# Ranking variants of a minibinder against an AMP-binding enzyme C-terminal domain

The target is an AMP-binding enzyme C-terminal domain-containing protein.

Target sequence: MELNDDGSISFVGHADDVITTSGYRVGPFDVESALIEHPAVIEAAVIGKPDPERTELIKAFVVLHAGFQGDDILAEALRQHVRKRLSAHAYPREIAFVRELPKTPSGKIQRFLLRRQEVAQAQPG

Starting binder sequence: SEARRREIIRQIIETIMAILMVMDMIREVERHMRRAARGEPGESEEDRRERRIMYNRLRNKRRRLREMKRMLIIRLIMLIIMLMQ

Folding the sequences together gives this model.
């Protein structure tokens, strides 16, 4: 949440981006903020990926600073960091290391495109 | 002893390499901050709000990296002092 110039309080991000996992509601901005705290991470985008057991699972798309390599050790360190920073329900169960994130010309991360890519990859032709 | 001196030198080299890496990371964060600071004609109020939030996230990360750099420099100074003893 963020305090506006007129004294009101706003929810950060779009309400339709909220992830429902195992009965909990998780804001992708909160997870992204925790991921960026890790020294290796320059930016991150977090989505809810459809999951038959949890309704959605949390998947993070992570861009690393130059000179870091994405591997299972780093992915586990990121999960543990988010778990400690937020909660056991909010950490990303899947992490993909990517070179760039889809953005509008104004620089807004387009999470819906990442969700579309995940559905398309899950149903290869 | 020779073994002690060699270990301290190894740690000095590692610390210098870490400082250089953090400096590169700060420059990369600053590039992303400049991109987040740009406005686009016709962008929505939501887009402006999200851009400001991204800028603030990056600014906080820059602060933390600067703190890490400072602590690494202190470590380097302490290691040099230990080597001279």
């Amino acid at each position: 949440m963020e305090l506006n110039d007129d004294g009101s309080i706003s929810f950060v991000g779009h309400a339709d981006d909220v992830i429902t996992t195992s009965g909990y509601r998780v804001g992708p901005f909160d997870v992204e903020s925790a991921l960026i705290e890790h020294p290796a991470v320059i930016e991150a985008a977090v989505i809810g990926k459809p999951d038959p057991e949890r309704t959605e699972l949390i998947k993070a798309f992570v861009v690393l600073h130059a000179g870091f390599q994405g591997d299972d050790i780093l992915a586990e360190a990121l999960r543990q960091h988010v778990r400690k920073r937020l909660s056991a329900h909010a950490y990303p169960r899947e992490i993909a290391f990517v070179r760039e994130l889809p953005k509008t010309p104004s620089g807004k991360i387009q999470r819906f495109l990442l969700r579309r890519q995940e559905v398309a990859q899950a149903q290869p032709g | 002893s020779e073994a002690r001196r060699r270990e301290i030198i190894r740690q000095i080299i590692e610390t210098i390499m870490a400082i250089l890496m953090v400096m590169d990371m700060i420059r990369e964060v600053e590039r992303h901050m400049r991109r987040a600071a740009r406005g686009e004609p016709g962008e929505s109020e939501e887009d402006r709000r999200e851009r400001r939030i991204m800028y603030n996230r990056l600014r906080n990360k820059r602060r933390r990296l600067r703190e890490m750099k400072r602590m690494l420099i202190i470590r380097l100074i302490m290691l040099i002092i230990m080597l001279m003893q």

All structures and binding outcomes described here come from computational prediction, and none has been measured.

## Glu43→Lys + Arg57→His

Variant Glu43→Lys + Arg57→His is predicted to be strongly affinity-lowering, so the starting design remains the incumbent, the best design so far. Binder Glu43, in the loop between the two helices, has no lasting target contact, while Arg57 on helix 2 grazes target Ser33 and Ile36. The variant cannot be placed reliably on the target, and these sparse contacts do not explain why.

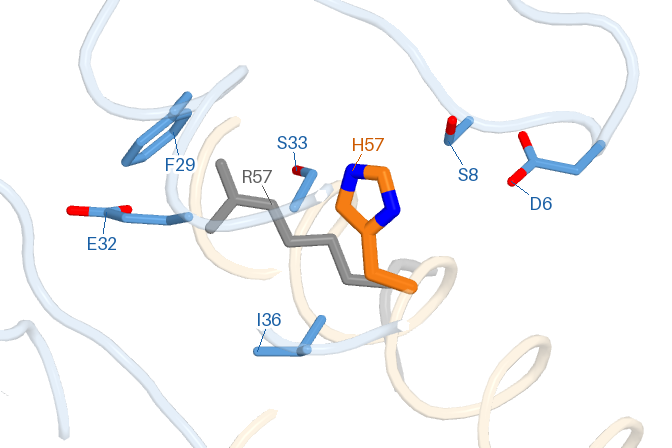
Arg57→His near target Phe29, Glu32, Ser33 and Ile36, with the old side chain gray, the new one orange and target residues blue. Dashes in these pictures mark polar contacts in a single prediction; a bond that most other predictions lack is treated as absent in the text.

## His32→Trp + Glu40→Leu

If His32→Trp + Glu40→Leu is tested, it is expected to come out behind the incumbent. Binder His32 on helix 1 rests against target strand residues Ile42 and Glu43, and Glu40 in the binder loop meets target Ser106. No dependable bound arrangement emerges for the variant. Tryptophan may be too bulky for its site, or leucine may suit the polar serine poorly.

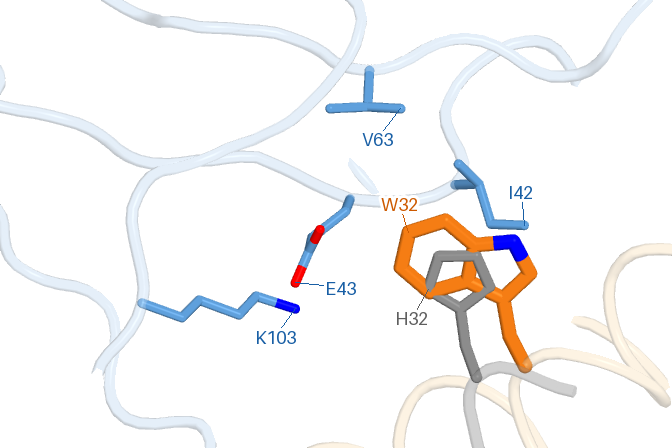
His32→Trp beside target Ile42, Glu43, Val63 and Lys103.

## Glu28→His + Lys61→Thr

In simulations of the complex, Glu28→His + Lys61→Thr binds far less favorably than the incumbent. Binder Glu28 on helix 1 lies against target Ile42 and His65 and hydrogen-bonds to the latter. Lys61 on helix 2 hydrogen-bonds to the target backbone at Ile36, His38, Pro39 and Val41.

A lysine's charged tip suits such a cluster of carbonyl oxygens. Threonine is probably too short to reach them, although the variant's placement is too uncertain to show this.

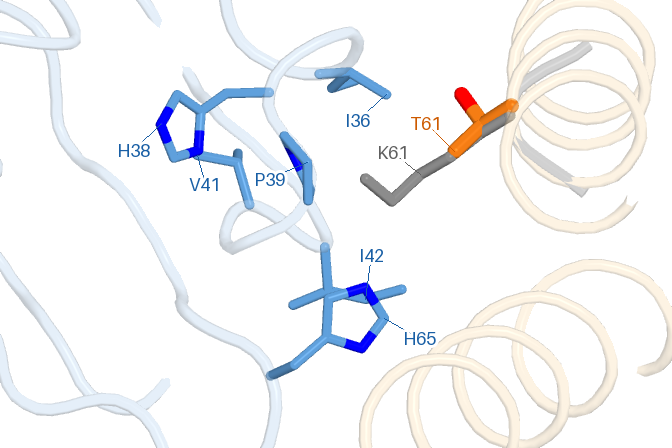
Lys61→Thr, overlaid on the incumbent's pose, among target Ile36, His38, Pro39 and Val41.

## His32→Phe + Arg64→Val

Variant His32→Phe + Arg64→Val is computed to be affinity-lowering, and its position on the target is unresolved. Phenylalanine removes the polar ring nitrogens of binder His32, next to target Ile42 and Glu43. On helix 2, valine removes a positive charge that lightly touches target Glu37. Both nonpolar replacements may be poor company for glutamates.

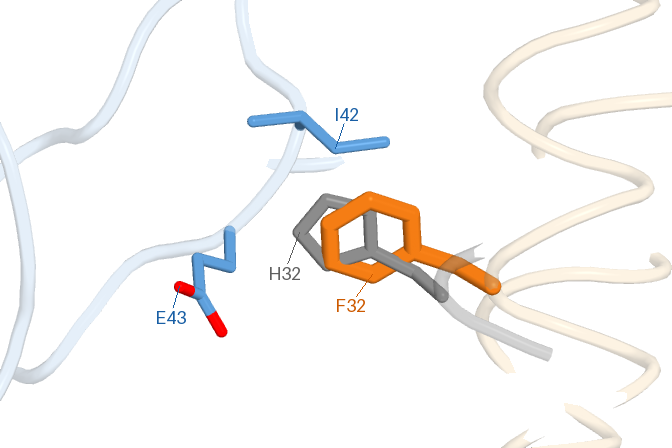
His32→Phe next to target Ile42 and Glu43.

## Val29→Asp + Met68→Lys

If tested, Val29→Asp + Met68→Lys is predicted to trail the incumbent. Binder Val29 on helix 1 only brushes target Ile42 and His65, and Met68 on helix 2 has no consistent partner. The variant yields no trustworthy complex. One possible cost is stripping water from a charged aspartate beside the target's isoleucine.

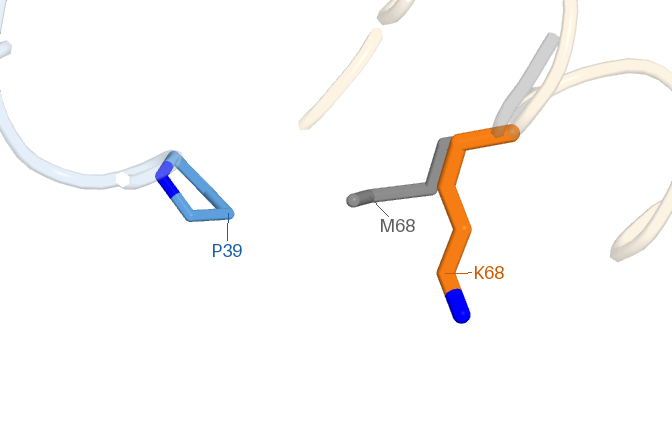
Met68→Lys, overlaid on the incumbent's pose, near target Pro39.

## Glu40→Asp + Leu58→Arg

In the modelled complex, Glu40→Asp + Leu58→Arg binds far more favorably and becomes the incumbent. Where binder Glu40 simply rests on target Ser106, the shorter Asp40 hydrogen-bonds to target Thr104 and to both the side chain and backbone of Ser106. Its carboxylate appears well placed for this loop's hydroxyl and amide donors.

On helix 2, Leu58 hardly reaches target Ile42, whereas the longer Arg58 hydrogen-bonds to that residue's backbone and lies along target Ile36. Binder Met54 and Arg57 also gain contacts with target Ser33, while Glu28 loses its hydrogen bond to target His65. Both substitutions plausibly contribute, but their shares cannot be separated.

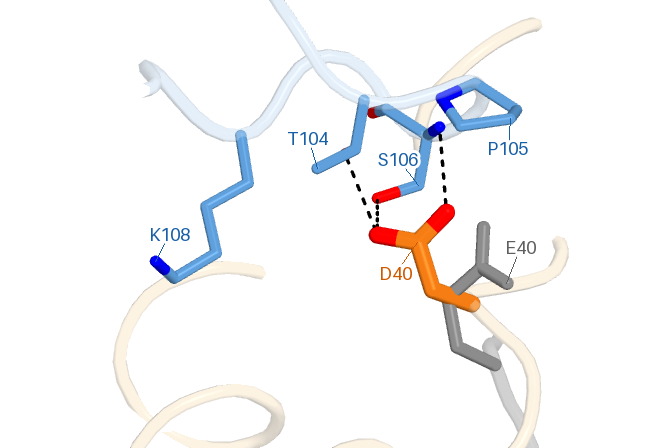
Glu40→Asp beside target Thr104, Pro105, Ser106 and Lys108, with the old binder overlaid on the new pose.

## Glu28→Ile + Arg31→Glu

Variant Glu28→Ile + Arg31→Glu is predicted to be affinity-enhancing, and both helix 1 substitutions are carried forward. Binder Ile28 sits against target Ile42 and His65, just as the glutamate does. With the glutamate's hydrogen bond already gone, a hydrophobic side chain may be cheaper to bury here. Binder position 31 has no steady contact in either form, though its charge reversal could act at a distance.

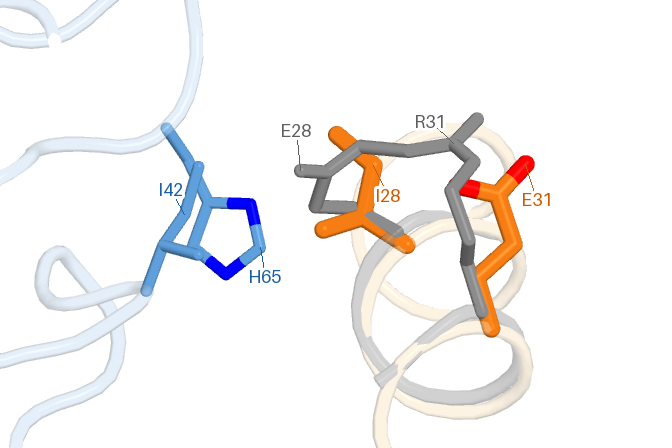
Glu28→Ile + Arg31→Glu with target Ile42 and His65.

## Glu50→Gln + Lys61→Ala

If Glu50→Gln + Lys61→Ala is tested, it is expected to fall far behind the incumbent. Binder Glu50 on helix 2 leans on target Phe29, and glutamine keeps its shape but not its charge. Alanine removes the amine through which binder Lys61 holds the target backbone. That seems the likelier cause, but there is no reliable bound structure to inspect.

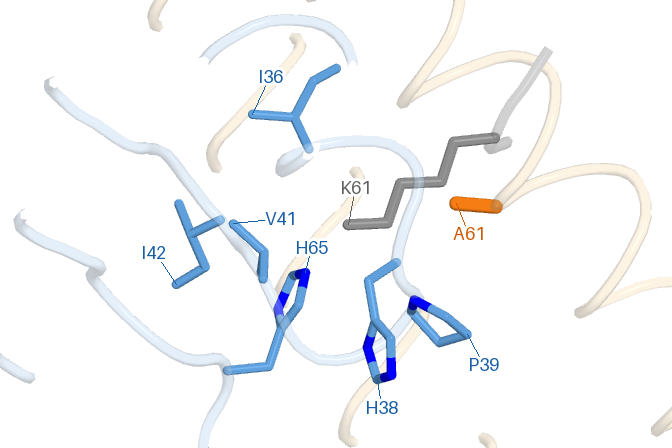
Lys61→Ala, overlaid on the incumbent's pose, facing target Ile36, His38, Pro39 and Val41.

## Glu50→Tyr + Arg58→Met

In simulations, Glu50→Tyr + Arg58→Met binds much less favorably than the incumbent. Binder Tyr50 contacts target Lys108 instead of Phe29. Met58 still touches target Ile36 but cannot donate arginine's hydrogen bond to the Ile42 backbone. Binder Asp40 also loses its bond to target Thr104. New contacts, including a salt bridge from binder Arg57 to target Glu32, apparently fail to compensate.

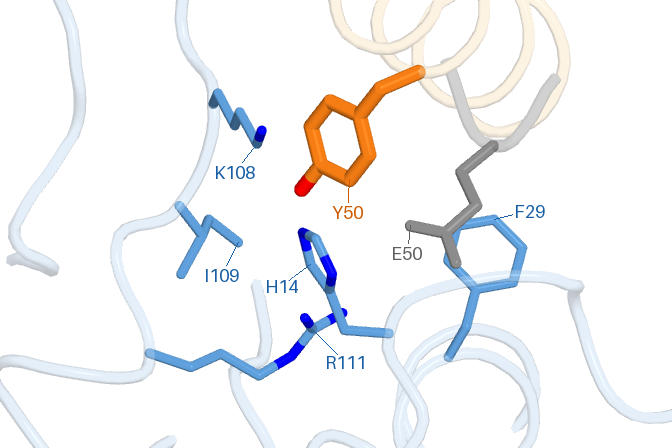
Glu50→Tyr amid target His14, Phe29 and Lys108.

## Met25→Trp + Arg57→Gln

Variant Met25→Trp + Arg57→Gln is modelled as strongly affinity-lowering. On helix 1, flexible Met25 fits against target Pro39, His65 and Phe68. The rigid tryptophan misses Pro39, and neighboring binder Ile28 loses target Ile42.

Binder Gln57 still hydrogen-bonds to target Ser33 and reaches Phe29, but it gives up arginine's bond to the Ser33 backbone, its contact with Ile36 and its salt bridge with Glu37. Either site could account for the drop.

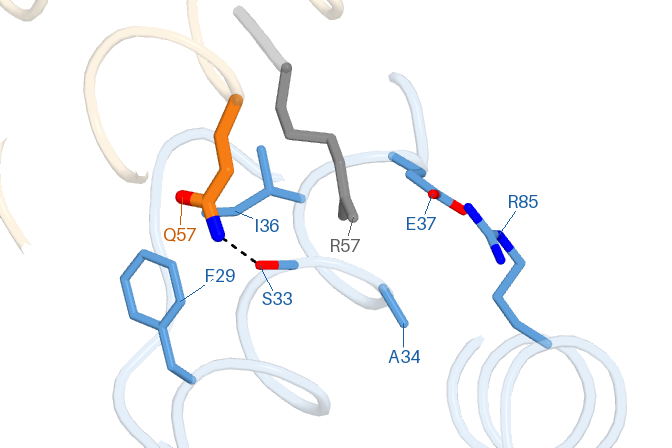
Arg57→Gln with target Phe29, Ser33, Ile36, Glu37 and Arg85.

## Glu46→Asn + Met54→Val

If tested, Glu46→Asn + Met54→Val is predicted to finish far behind the incumbent. On helix 2, Glu46 touches target Gly13 and His14, and Met54 spans Phe29, Ser33 and Ile36 on a target helix. Neither shorter replacement keeps a steady contact, which suggests that reach matters. Binder Arg58 gains a salt bridge with target Glu43, but binder Met25 loses target Pro39.

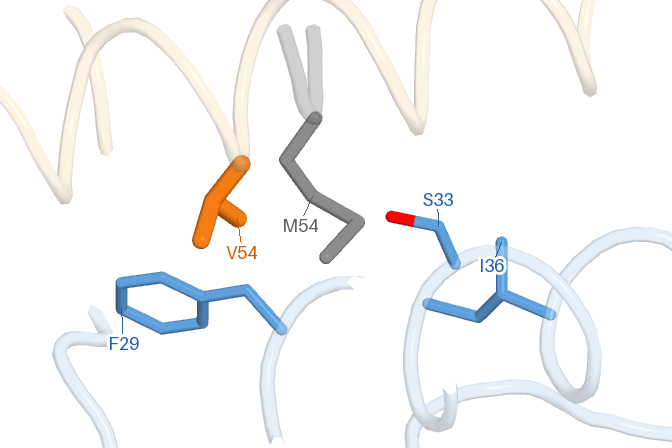
Met54→Val opposite target Phe29, Ser33 and Ile36.

## Asp40→Ser + Ile53→Trp

In the computed complex, Asp40→Ser + Ile53→Trp binds far less favorably than the incumbent. Binder Ser40 only skims target Ser106, without aspartate's hydrogen bonds to that residue and Thr104. On helix 2, Trp53 keeps isoleucine's contact with target Phe29 and adds Val12, while binder Met54 and Arg57 lose contacts with target Ser33. The extra aromatic surface seems not to repay the lost polar bonds, and it may itself disturb the fit.

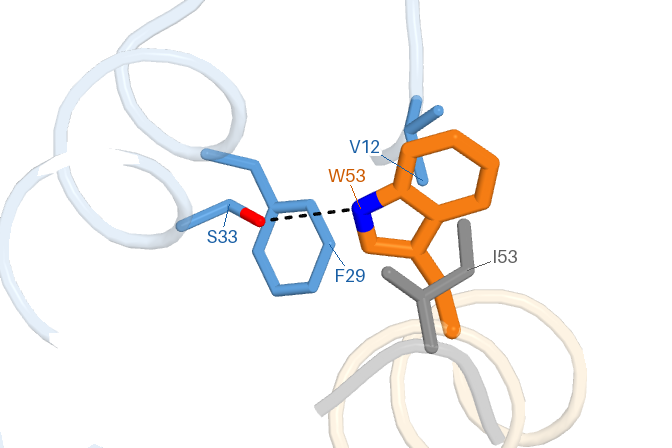
Ile53→Trp near target Val12, Phe29 and Ser33.

## Arg51→Gln + Arg57→Val

Variant Arg51→Gln + Arg57→Val is predicted to be affinity-enhancing and takes over as the incumbent. On helix 2, Arg51 scarcely meets target Ser106, whereas the amide of Gln51 hydrogen-bonds to its side chain and backbone. Binder His32 also gains a hydrogen bond to target Glu43.

Binder Val57 makes only glancing contacts, surrendering arginine's bonds to target Ser33 and Glu37. It also removes a positive charge near target Arg85, and binder Arg35 no longer sits close to target Lys103. New bonds and reduced repulsion may together outweigh the losses. Arginine is evidently dispensable at position 57 in this setting.

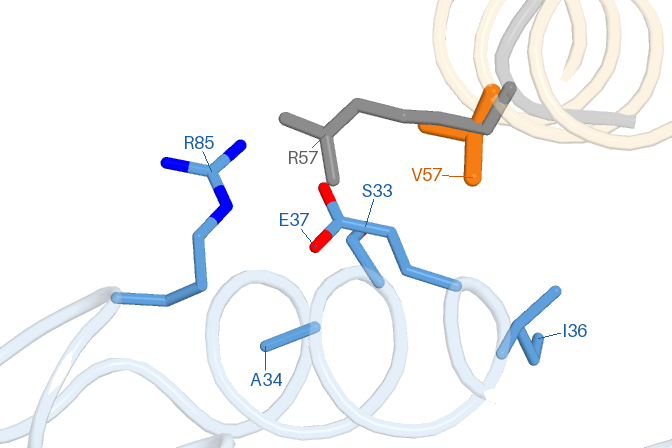
Arg57→Val beside target Ser33, Ile36, Glu37 and Arg85.

## Asp24→Ser + Ile28→His

If Asp24→Ser + Ile28→His is tested, it is expected to rank below the incumbent. On helix 1, position 24 goes from no steady contact to a faint one with target His65. Binder His28 hydrogen-bonds to that histidine but loses isoleucine's contact with target Ile42. Hydrophobic packing may be worth more here than an added hydrogen bond.

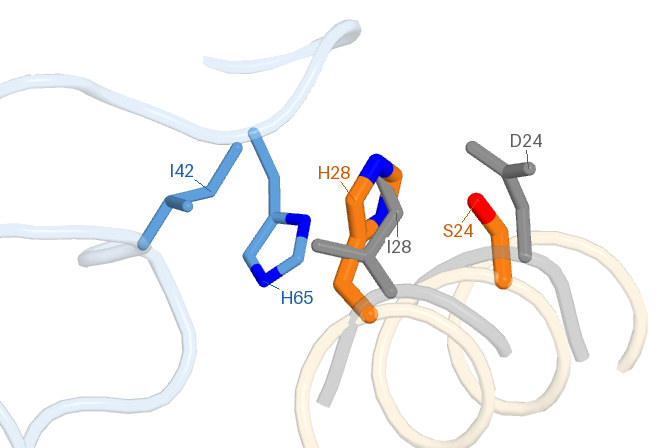
Asp24→Ser + Ile28→His with target Ile42 and His65.

## Asp24→Thr + Ala36→Gln

In simulations, Asp24→Thr + Ala36→Gln binds about as favorably as the incumbent, which stays in place. Both before and after, binder position 24 lacks a steady partner, and position 36, also on helix 1, just grazes target Ser106. These peripheral sites appear to tolerate the pair, even though binder His32 loses its hydrogen bond to target Glu43.

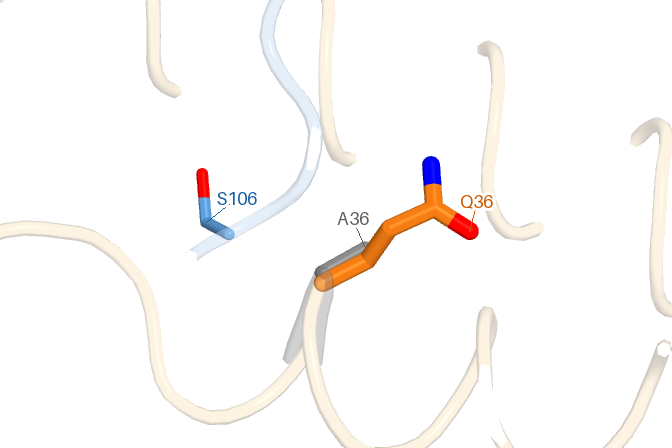
Ala36→Gln near target Ser106.

## Met25→Leu + Lys61→Thr

Variant Met25→Leu + Lys61→Thr is computed to be strongly affinity-lowering, with no convincing placement on the target. Branched leucine may fit target Pro39, His65 and Phe68 less well than methionine. Threonine probably forfeits the bonds from binder Lys61 to the target backbone at Ile36, His38 and Val41. Each variant lacking this lysine fares far worse, which implicates it, although each also carries a second substitution.

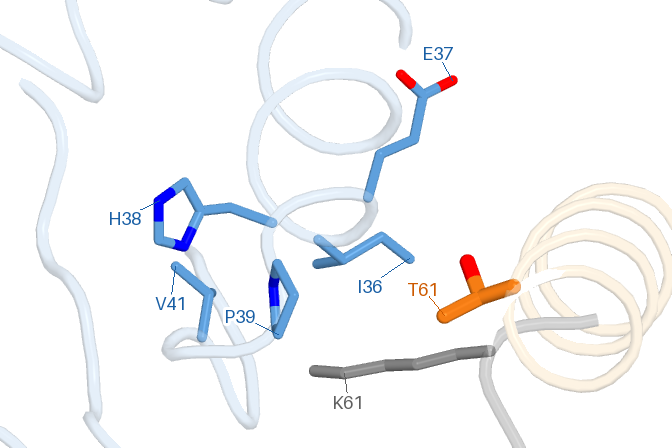
Lys61→Thr facing target Ile36, Glu37, His38, Pro39 and Val41.

## Arg35→Thr + Glu46→Leu

If tested, Arg35→Thr + Glu46→Leu is predicted to come out behind the incumbent. Arg35 on helix 1 lies against target Ser106, while the shorter threonine only brushes Ser106 and Gly107. Binder Leu46 loses glutamate's contact with target His14, and binder Gln51 loses its bond to the Ser106 side chain. A looser hold on either target loop could explain the decline.

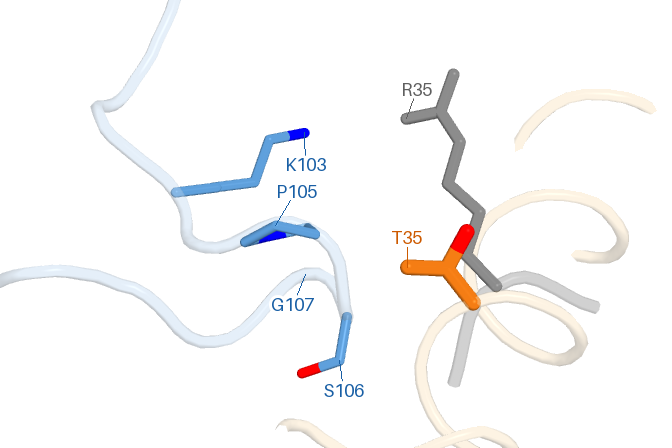
Arg35→Thr beside target Lys103, Pro105, Ser106 and Gly107.

## Ala36→Tyr + Gln51→Tyr

In the modelled complex, Ala36→Tyr + Gln51→Tyr binds less favorably than the incumbent. Neither tyrosine finds a lasting partner, so target Ser106 loses its hydrogen bonds with binder Gln51, as well as its contact with binder Arg35. The bonds from binder Asp40 to target Thr104 and from binder His32 to target Glu43 also disappear. The large rings may fit poorly around a loop that compact polar groups can approach closely.

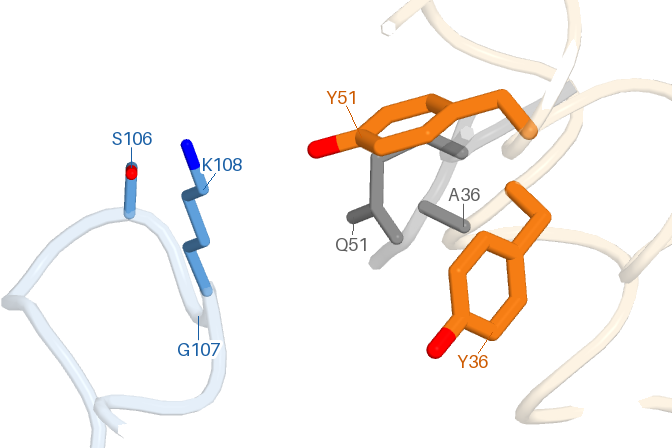
Ala36→Tyr + Gln51→Tyr around target Ser106, Gly107 and Lys108.

## The best-ranked design and what the target favors

The best design carries Glu28→Ile + Arg31→Glu + Glu40→Asp + Arg51→Gln + Arg57→Val + Leu58→Arg and is predicted to bind far more favorably than the start.

Final binder sequence: SEARRREIIRQIIETIMAILMVMDMIRIVEEHMRRAARGDPGESEEDRREQRIMYNVRRNKRRRLREMKRMLIIRLIMLIIMLMQ

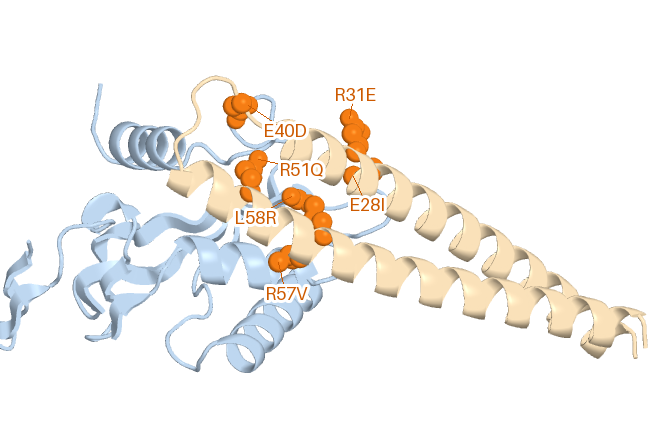
The final complex, with the target pale blue, the binder pale orange and side chains that differ from the start as orange spheres.

Because the substitutions come in pairs, preferences at single positions are inferences. The predictions favor long hydrogen-bond donors that reach the target backbone: binder Lys61 for target Ile36, His38 and Val41, and binder Arg58 for target Ile42. At the target's Thr104–Ser106 loop, they favor a short carboxylate at binder position 40 and an amide at 51, supported by Arg35. Nearby, binder Asp47 pairs with target Lys108.

For packing, they favor medium-sized hydrophobic side chains. Binder Met25 covers target Pro39, His65 and Phe68, binder Ile28 meets target Ile42 and His65, and binder Met54 spans target Phe29, Ser33 and Ile36. Binder Glu50 and Ile53 add to the cover on target Phe29, while binder His32 and Glu46 provide polar partners for target Glu43 and His14.

The predictions argue against shortening binder Lys61 or Met54, removing the hydrogen-bonding groups at 40 or 58, and introducing large aromatics at 25, 32, 36, 50, 51 or 53. An extra contact is not enough by itself: the favored variants add good interactions while keeping the hold on the target's backbone and its Ser106 loop.